The target is a DUF6894 domain-containing protein from Rhizobium: MPRFYFNVVSDTGTVVDPDGSELATIEDARREAVQDARALMSQAILSGKDISARKIYICDEQGSLLLIVPFADTIRSAD

The starting binder is a nanobody of 118 residues: QVQLVESGGGLVRPGGSLRLSCAASGSISIFDEMGWYRQAPGKQRELVARISSGGRTVYADSVKGRFTISRDNAKNAVYLQMNSLKPEDTAVYYCNAVKAGIDSAAYWGQGTQVTVSS

Modelled complex:
Amino acid sequence: MPRFYFNVVSDTGTVVDPDGSELATIEDARREAVQDARALMSQAILSGKDISARKIYICDEQGSLLLIVPFADTIRSAD
Amino acid sequence: QVQLVESGGGLVRPGGSLRLSCAASGSISIFDEMGWYRQAPGKQRELVARISSGGRTVYADSVKGRFTISRDNAKNAVYLQMNSLKPEDTAVYYCNAVKAGIDSAAYWGQGTQVTVSS
Repeated sequence: MPRFYFNVVSDTGTVVDPDGSELATIEDARREAVQDARALMSQAILSGKDISARKIYICDEQGSLLLIVPFADTIRSAD
Repeated sequence: QVQLVESGGGLVRPGGSLRLSCAASGSISIFDEMGWYRQAPGKQRELVARISSGGRTVYADSVKGRFTISRDNAKNAVYLQMNSLKPEDTAVYYCNAVKAGIDSAAYWGQGTQVTVSS
């Protein structure tokens, strides 16, 4: 199975995913990134922090950038 | 659909220079990241240089100090200035662009050949 790396990028730097995840498809990786972003924002909100400006860069094993998933795009404004 | 078309490749002697251009059929302002990858025969495609919409750049270690990526939103183009070329720089160079979003996707050009040889 392909391995995808989920790097969290912000204005101040990048938190690199050192291990990656084996997933069957790029669409599986997209879904995981959405869940990861929501989980991280949920944790940050509990600490009084807004991290919705961050993005997940999904890369393959060769370091090719495949997708960019902004945290803010994983949630919708009420109303 | 945005198309990316590379140009500026060719044959050059070691130590020479080339400037690659990547023209887009639409506005490049929608792309969060644009860049250049290269692939030599029998090798995997590798990142050469990448530039964000904000102008932040990343370079492969093998090209730092020799190559410069730039982005011109008004001309809808991305450039790679390649100086001090070496035989190991020989490859097909591909332009790449990534639009961020839930519907994120990568776009690729068809490539331009760069050959560095005596």

The site centres on a target strand running from L65 to P70, whose leucines and isoleucine offer a hydrophobic surface. Around it lie the target's K55 and Y57 on another strand, Q62 and S64 in a loop, and R30, D73 and T74 in helices. Numbering is sequential along each chain and follows no antibody scheme. All the complexes are computed models, and the binding outcomes are predictions drawn from them, not measurements.

At the start, the nanobody's CDR3 lies along the central strand, CDR1 meets target K55 and Y57, and framework residues Y37 and Q44 touch the target's loop. Each variant is built on the best design so far, the working design, and compared with it.

We begin with E33I/V98Q/A105T. In CDR1, E33 hydrogen-bonds to target Y57 and rests against target Y57, L65 and I68. In CDR3, V98 sits on target L65, L67 and I68, while A105 grazes target L66 and L67. This binder is predicted to underperform the starting design by a wide margin. It cannot be placed reliably on the target, so there are no new contacts to read. Losing a hydrogen bond and putting an amide among leucines could both be costly, but the variant does not separate them.

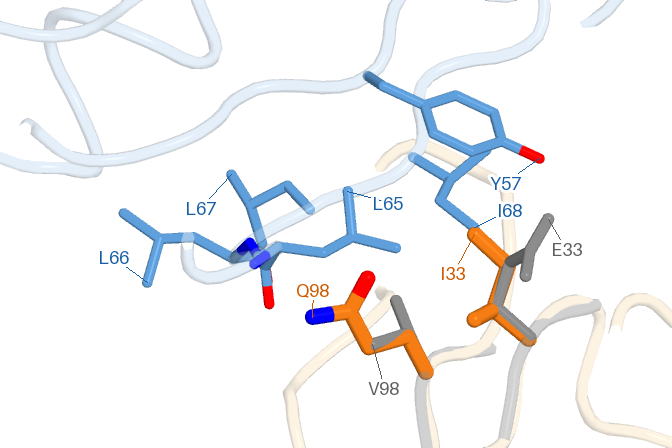
E33I/V98Q laid onto the earlier design's pose, with old side chains in gray, new ones in orange, and target Y57, L65, L66, L67 and I68 in blue. In every panel, a dashed line is a polar contact in that particular model; the text goes by what most predictions agree on, which may be fewer bonds.

D32E lengthens an acidic CDR1 side chain that forms a salt bridge with target K55. Carrying it, the binder is expected to attach more firmly. The glutamate keeps the salt bridge and also lies against target I68, so the extra methylene probably supplies reach and a little nonpolar contact at no cost in charge. D32E enters the working design.

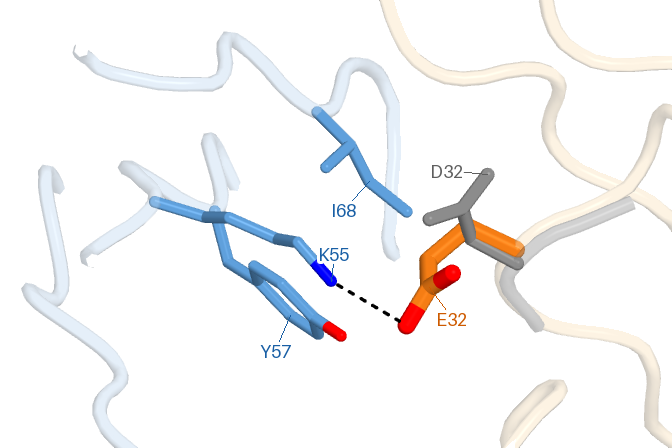
D32E beside target K55, Y57 and I68.

I102L/S104Q changes two CDR3 residues whose backbones hydrogen-bond to target R30. I102 also presses against target D73 and T74, while S104 touches target L67 and hydrogen-bonds to the backbone of target I68. The model expects binding to fall. L102 keeps target R30 and D73 but loses T74, Q104 retains only a glancing contact with target L67, and the E32 salt bridge disappears. Glutamine may be too long to make serine's close hydrogen bond, though the leucine could share the blame.

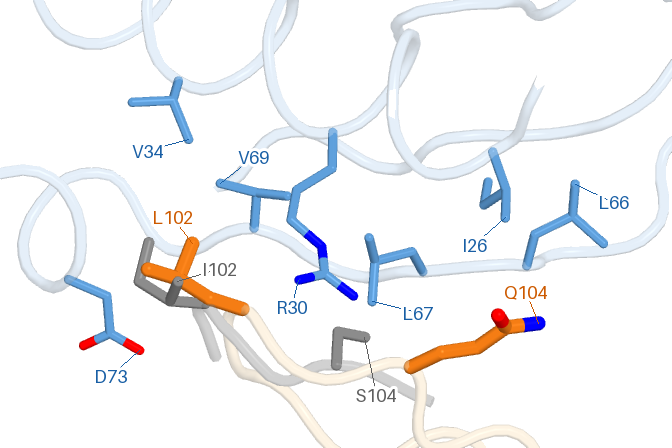
I102L/S104Q among target residues including R30, L67, V69 and D73.

D103Y puts an aromatic ring in place of a CDR3 aspartate that only brushes target R30. Its predicted effect, judged against the working design, is a reduction in binding. The tyrosine engages that arginine no better. E32 gains some contact with target K55, but I102 loses target T74 and the S104 backbone loses its bond to target R30. In this loop, the ring seems to disturb its neighbours without finding a partner of its own.

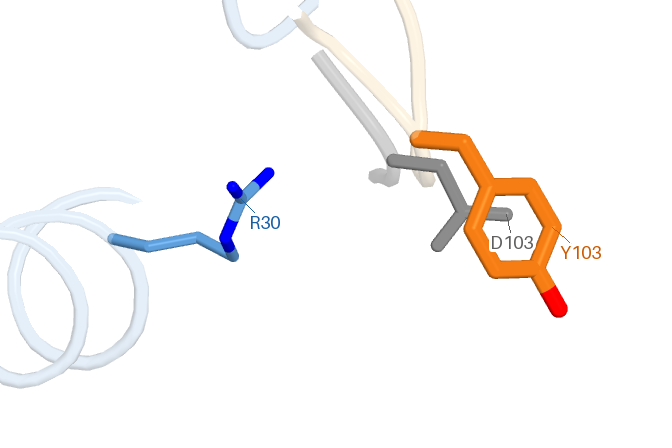
D103Y next to target R30.

In E32I/A106V, the residues replaced are the glutamate that pairs with target K55 and leans on target I68, and a CDR3 alanine lightly touching target L65 and L66. The pair is expected to weaken the complex greatly. No dependable pose emerges. Removing the charge opposite the lysine is one plausible cause, and crowding the target strand with a branched valine is another.

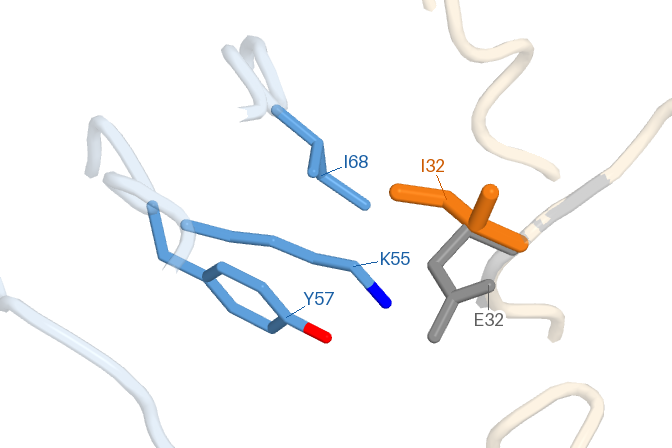
E32I laid onto the earlier design's pose, near target K55, Y57 and I68.

I102V/S104R shortens the isoleucine lying on target D73 and T74, and replaces the serine that bonds to the backbone of target I68. Its modelled binding is judged far worse than the working design's. The binder's position is too uncertain to assign contacts. I suspect that valine fills too little space, or that a long, positive arginine is unwelcome near target R30.

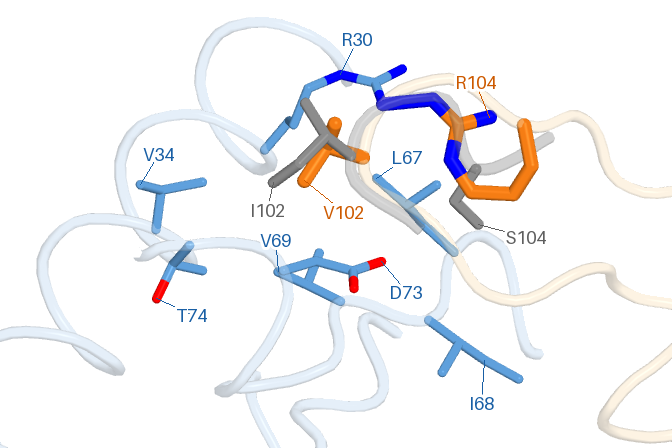
I102V/S104R with target residues including R30, L67, I68, D73 and T74.

G101L/I102F enlarges adjacent CDR3 residues. G101 makes a main-chain hydrogen bond with target I68, and I102 contacts target R30, D73 and T74. In the prediction, this binder falls far short of the working design. The bond to target I68 passes to F102, which rests on target R30, V69 and D73, while L101 hardly engages. A100 loses target I68 and P70, and E32 still touches target K55 but without the salt bridge. The loop appears to shift to accommodate these side chains, with too little gained in return.

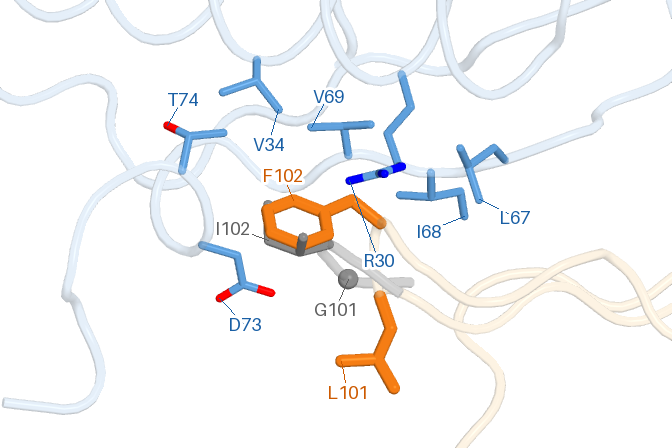
G101L/I102F with target residues including R30, I68, V69 and D73.

E33L/R56K/G101A involves all three CDRs. E33 hydrogen-bonds to target Y57, R56 in CDR2 just reaches target D11, and G101 pairs with the backbone of target I68. With these substitutions, the binder is expected to hold on much less firmly. The model finds no convincing placement. Leucine cannot make the glutamate's hydrogen bond, which may matter, although either of the other changes could contribute.

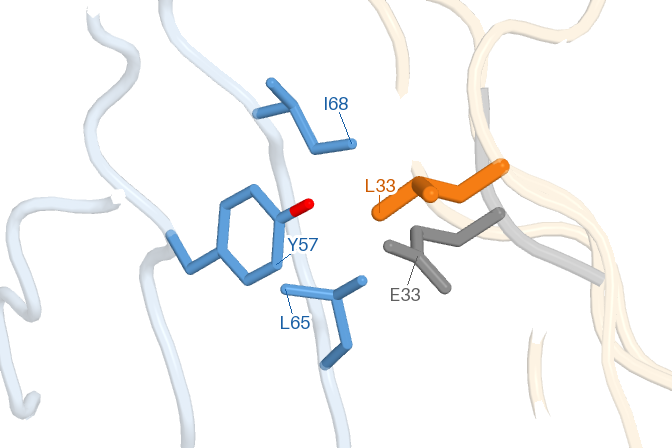
E33L beside target Y57, L65 and I68.

K99F/G101T/I102M lies wholly within CDR3. K99 skims target I68, G101 bonds to that residue's backbone, and I102 meets target R30, D73 and T74. Here the model expects binding to rise. M102 takes over the main-chain bond to target I68 and nestles against target R30, V69, D73 and T74, while F99 and T101 touch the target only lightly. New hydrogen bonds link N96 to the backbone of target L65, and the A106 backbone to that of target L66.

The E32 salt bridge and A100's contacts with target I68 and P70 are lost, just as with G101L/I102F, so those losses cannot alone decide the outcome. A flexible methionine and fuller pairing along the strand may make the difference, but no single substitution can take the credit. All three join D32E in the working design.

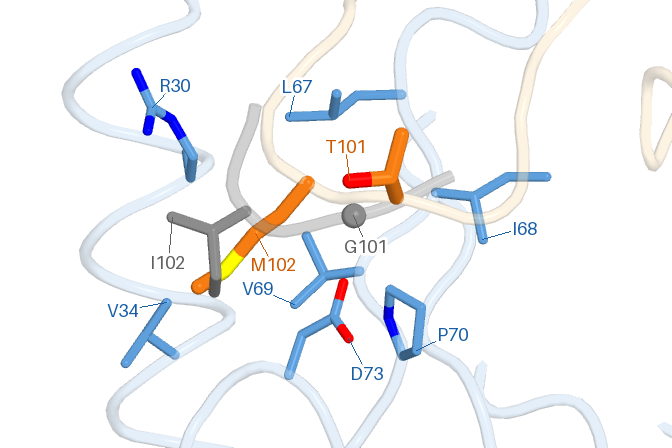
G101T/I102M with target residues including R30, I68, V69, P70 and D73.

F99Y adds a hydroxyl to a ring that has only marginal contact with target I68. The computed effect on binding is a large reduction. The tyrosine remains just as marginal, and the one contact lost is the hydrogen bond from N96 to the backbone of target L65. The hydroxyl might alter how CDR3 is supported, but the contacts do not explain so large a drop.

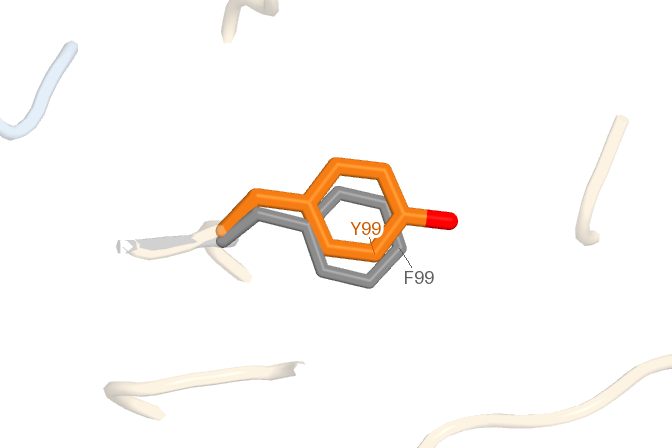
F99Y, with no target residue near enough to be drawn.

T101D places a charge where threonine sits loosely beside target L67, I68, P70 and D73. It is expected to leave the strength of the complex about unchanged. The aspartate comes close to the like charge of target D73, and M102 loses its packing against target R30. Meanwhile D103 forms a salt bridge with that arginine, and E32 gains contact with target K55. These changes may roughly cancel, and threonine stays.

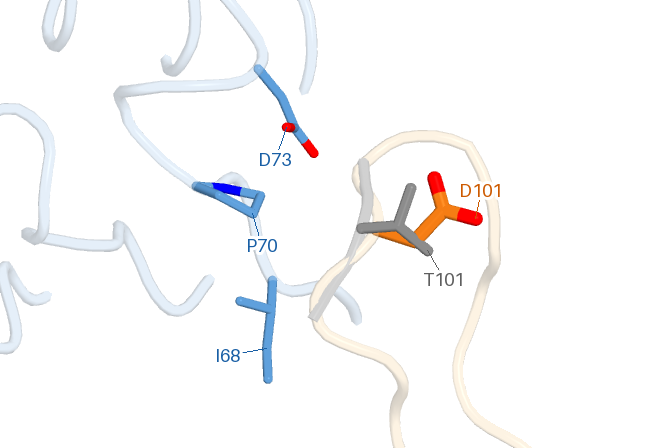
T101D near target I68, P70 and D73.

In R56H/N96A/D103P, neither R56 nor D103 has a persistent target contact in the working design, whereas N96 in CDR3 bonds to the backbone of target L65. The variant's predicted binding is judged much worse. It settles into no trustworthy pose. Alanine removes a hydrogen-bonding side chain and proline restricts the loop's backbone, so either could upset the fit of CDR3.

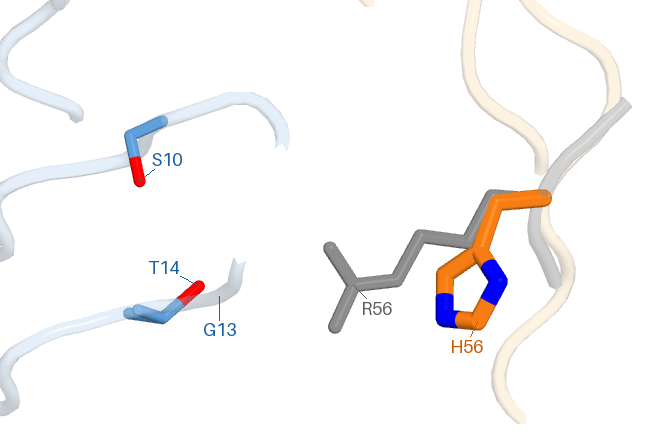
R56H laid onto the earlier design's pose, near target S10, G13 and T14.

E32S/F99Y/M102N replaces the glutamate resting on target I68, the phenylalanine grazing it, and the methionine lodged among target R30, V69, D73 and T74. This binder is predicted to perform far below the working design. Its placement is unresolved. F99Y is already very damaging alone, so we learn little about the other two, although both shorter side chains would plausibly give up packing.

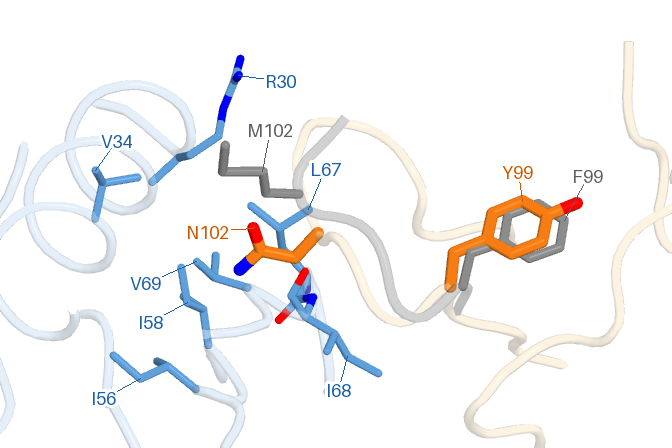
F99Y/M102N laid onto the earlier design's pose, with target residues including R30, V34, I68 and V69.

T101N offers a neutral amide at the threonine's loose contact with target L67, I68, P70 and D73. Carrying it, the binder is expected to attach about as firmly as before. Asparagine brushes the same residues. E32 and A100 gain contact with target K55, and D103 pairs with target R30 as M102 stops packing there. The position seems tolerant of modest polar side chains, and the working design is unchanged.

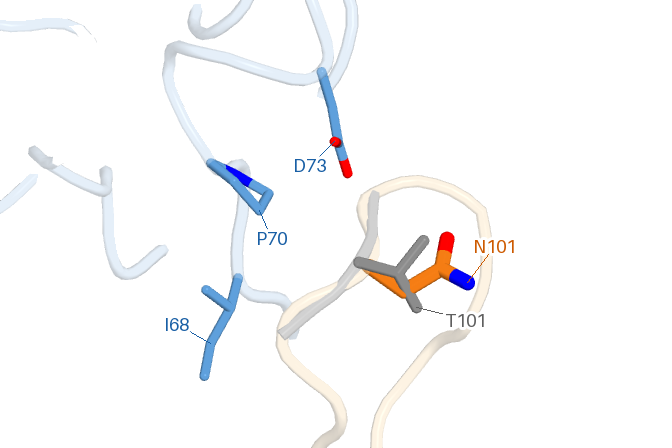
T101N near target I68, P70 and D73.

V98S puts a small hydroxyl side chain in place of the valine seated on target L65, L67 and I68. The model expects binding to fall steeply. No reliable pose remains, and this time one substitution is responsible. Serine is probably too small and polar to cover that hydrophobic patch, which also fits the earlier result for the variant containing V98Q.

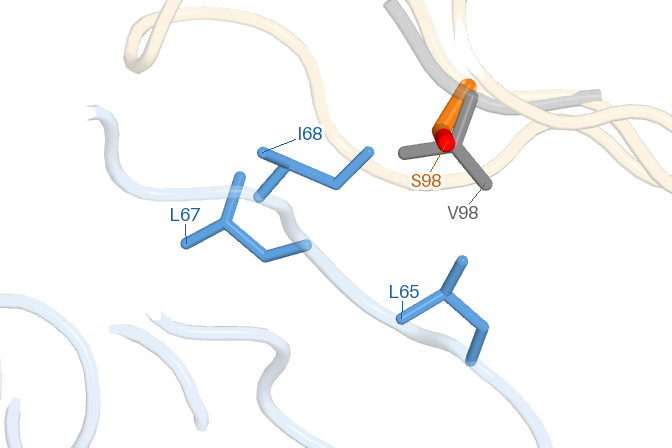
V98S laid onto the earlier design's pose, against target L65, L67 and I68.

E32D/M102W shortens the acid touching target I68 and enlarges the residue held among target R30, V69, D73 and T74. Against the working design, the predicted effect is a severe loss of binding. The model cannot position this binder with any certainty. A rigid indole may not fit where methionine does, but the variant also reverses D32E, which helped in the starting design.

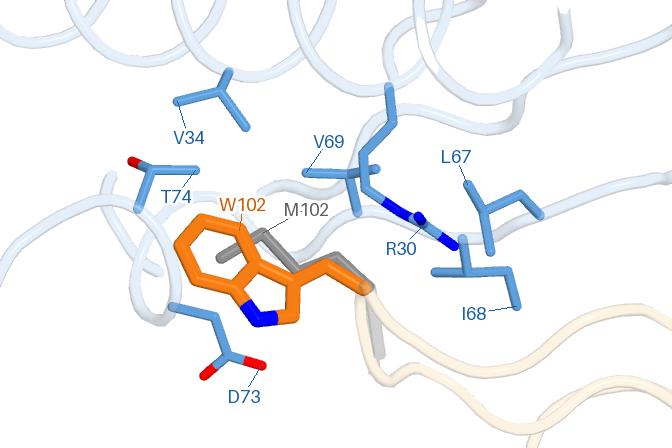
M102W among target residues including R30, V34, V69, D73 and T74.

T101S removes a methyl group from the threonine that skirts target L67, I68, P70 and D73. The complex is expected to be about as stable as before. Serine keeps those light contacts, while target R30 gains a hydrogen bond to the M102 backbone and a salt bridge with D103. The methyl seems dispensable, and the added polar contacts bring no clear benefit, perhaps because they compete with water. Threonine is retained.

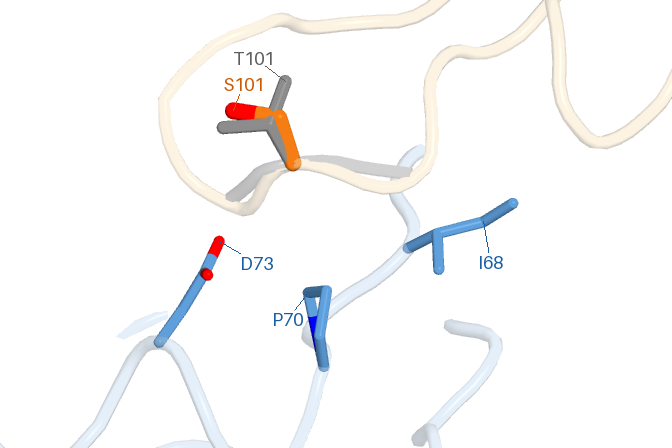
T101S near target I68, P70 and D73.

D103Y/A105Y introduces two rings into CDR3, where D103 has no lasting target contact and A105 only grazes target L66 and L67. Its modelled binding is judged better than the working design's. Y105 lies against target I26 and L67 and hydrogen-bonds to target E27, while Y103 merely brushes target R30 and D73. T101 also gains a hydrogen bond to target D73, and M102 reaches target V34.

Tyrosine appears well suited to position 105, with a ring for the hydrophobic surface and a hydroxyl for the nearby acid. Still, A105Y is never tested alone, and the unfavorable result for D103Y alone comes from a different CDR3 sequence, so the gain belongs to the pair. Both are kept.

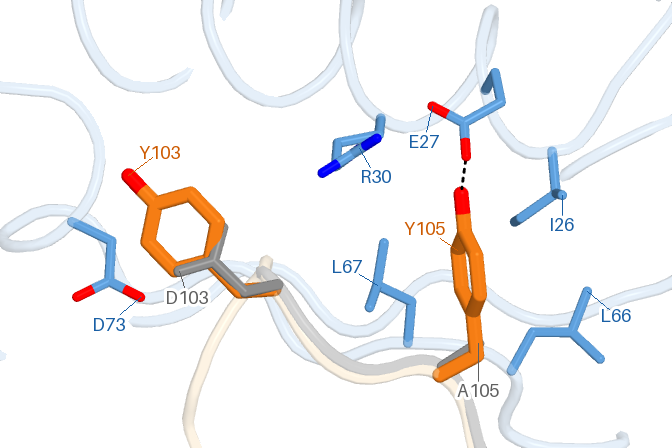
D103Y/A105Y with target I26, E27, R30, L66, L67 and D73.

The best design overall carries D32E/K99F/G101T/I102M/D103Y/A105Y. It is predicted to bind far better than the start, through an interface modelled with confidence.

Its sequence is: QVQLVESGGGLVRPGGSLRLSCAASGSISIFEEMGWYRQAPGKQRELVARISSGGRTVYADSVKGRFTISRDNAKNAVYLQMNSLKPEDTAVYYCNAVFATMYSYAYWGQGTQVTVSS

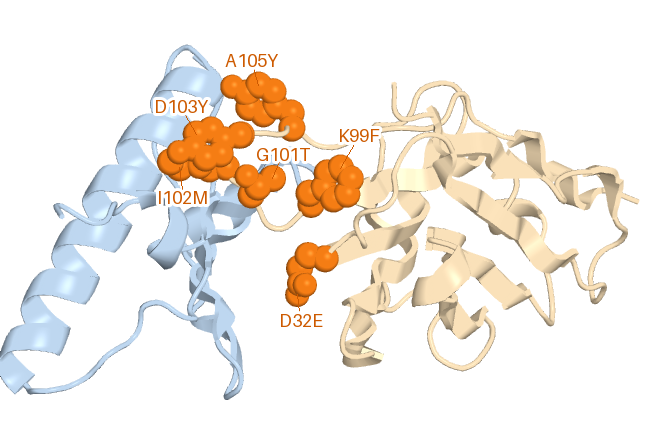
The whole final complex, with the target in pale blue, the binder in pale orange, and side chains that differ from the start as orange spheres.

The predictions favor a binder that pairs with the target's central strand and covers its hydrophobic side chains. The backbones of binder residues 102 and 106 bond to target I68 and L66, and a nonpolar valine at 98 covers target L65, L67 and I68. Toward the helices, the favored combination has a flexible methionine at 102 and a tyrosine at 105, though each arrived with other substitutions. In CDR1, it has glutamate at 32, long enough to reach both target K55 and I68, and glutamate at 33, bonding to target Y57. The framework completes the interface, with Y37, Q44 and W108 against the target's Q62 to L65 loop and R45 in a salt bridge with target D60.

Position 101 is the forgiving one, where threonine, serine, asparagine and aspartate fare about equally. The clearest things to avoid are serine at 98 and tyrosine in place of phenylalanine at 99. With less certainty, because they were tried only in combination, the predictions also disfavor aromatic or short side chains at 102, long polar ones at 104, proline at 103, and aliphatic replacements for the acids at 32 and 33.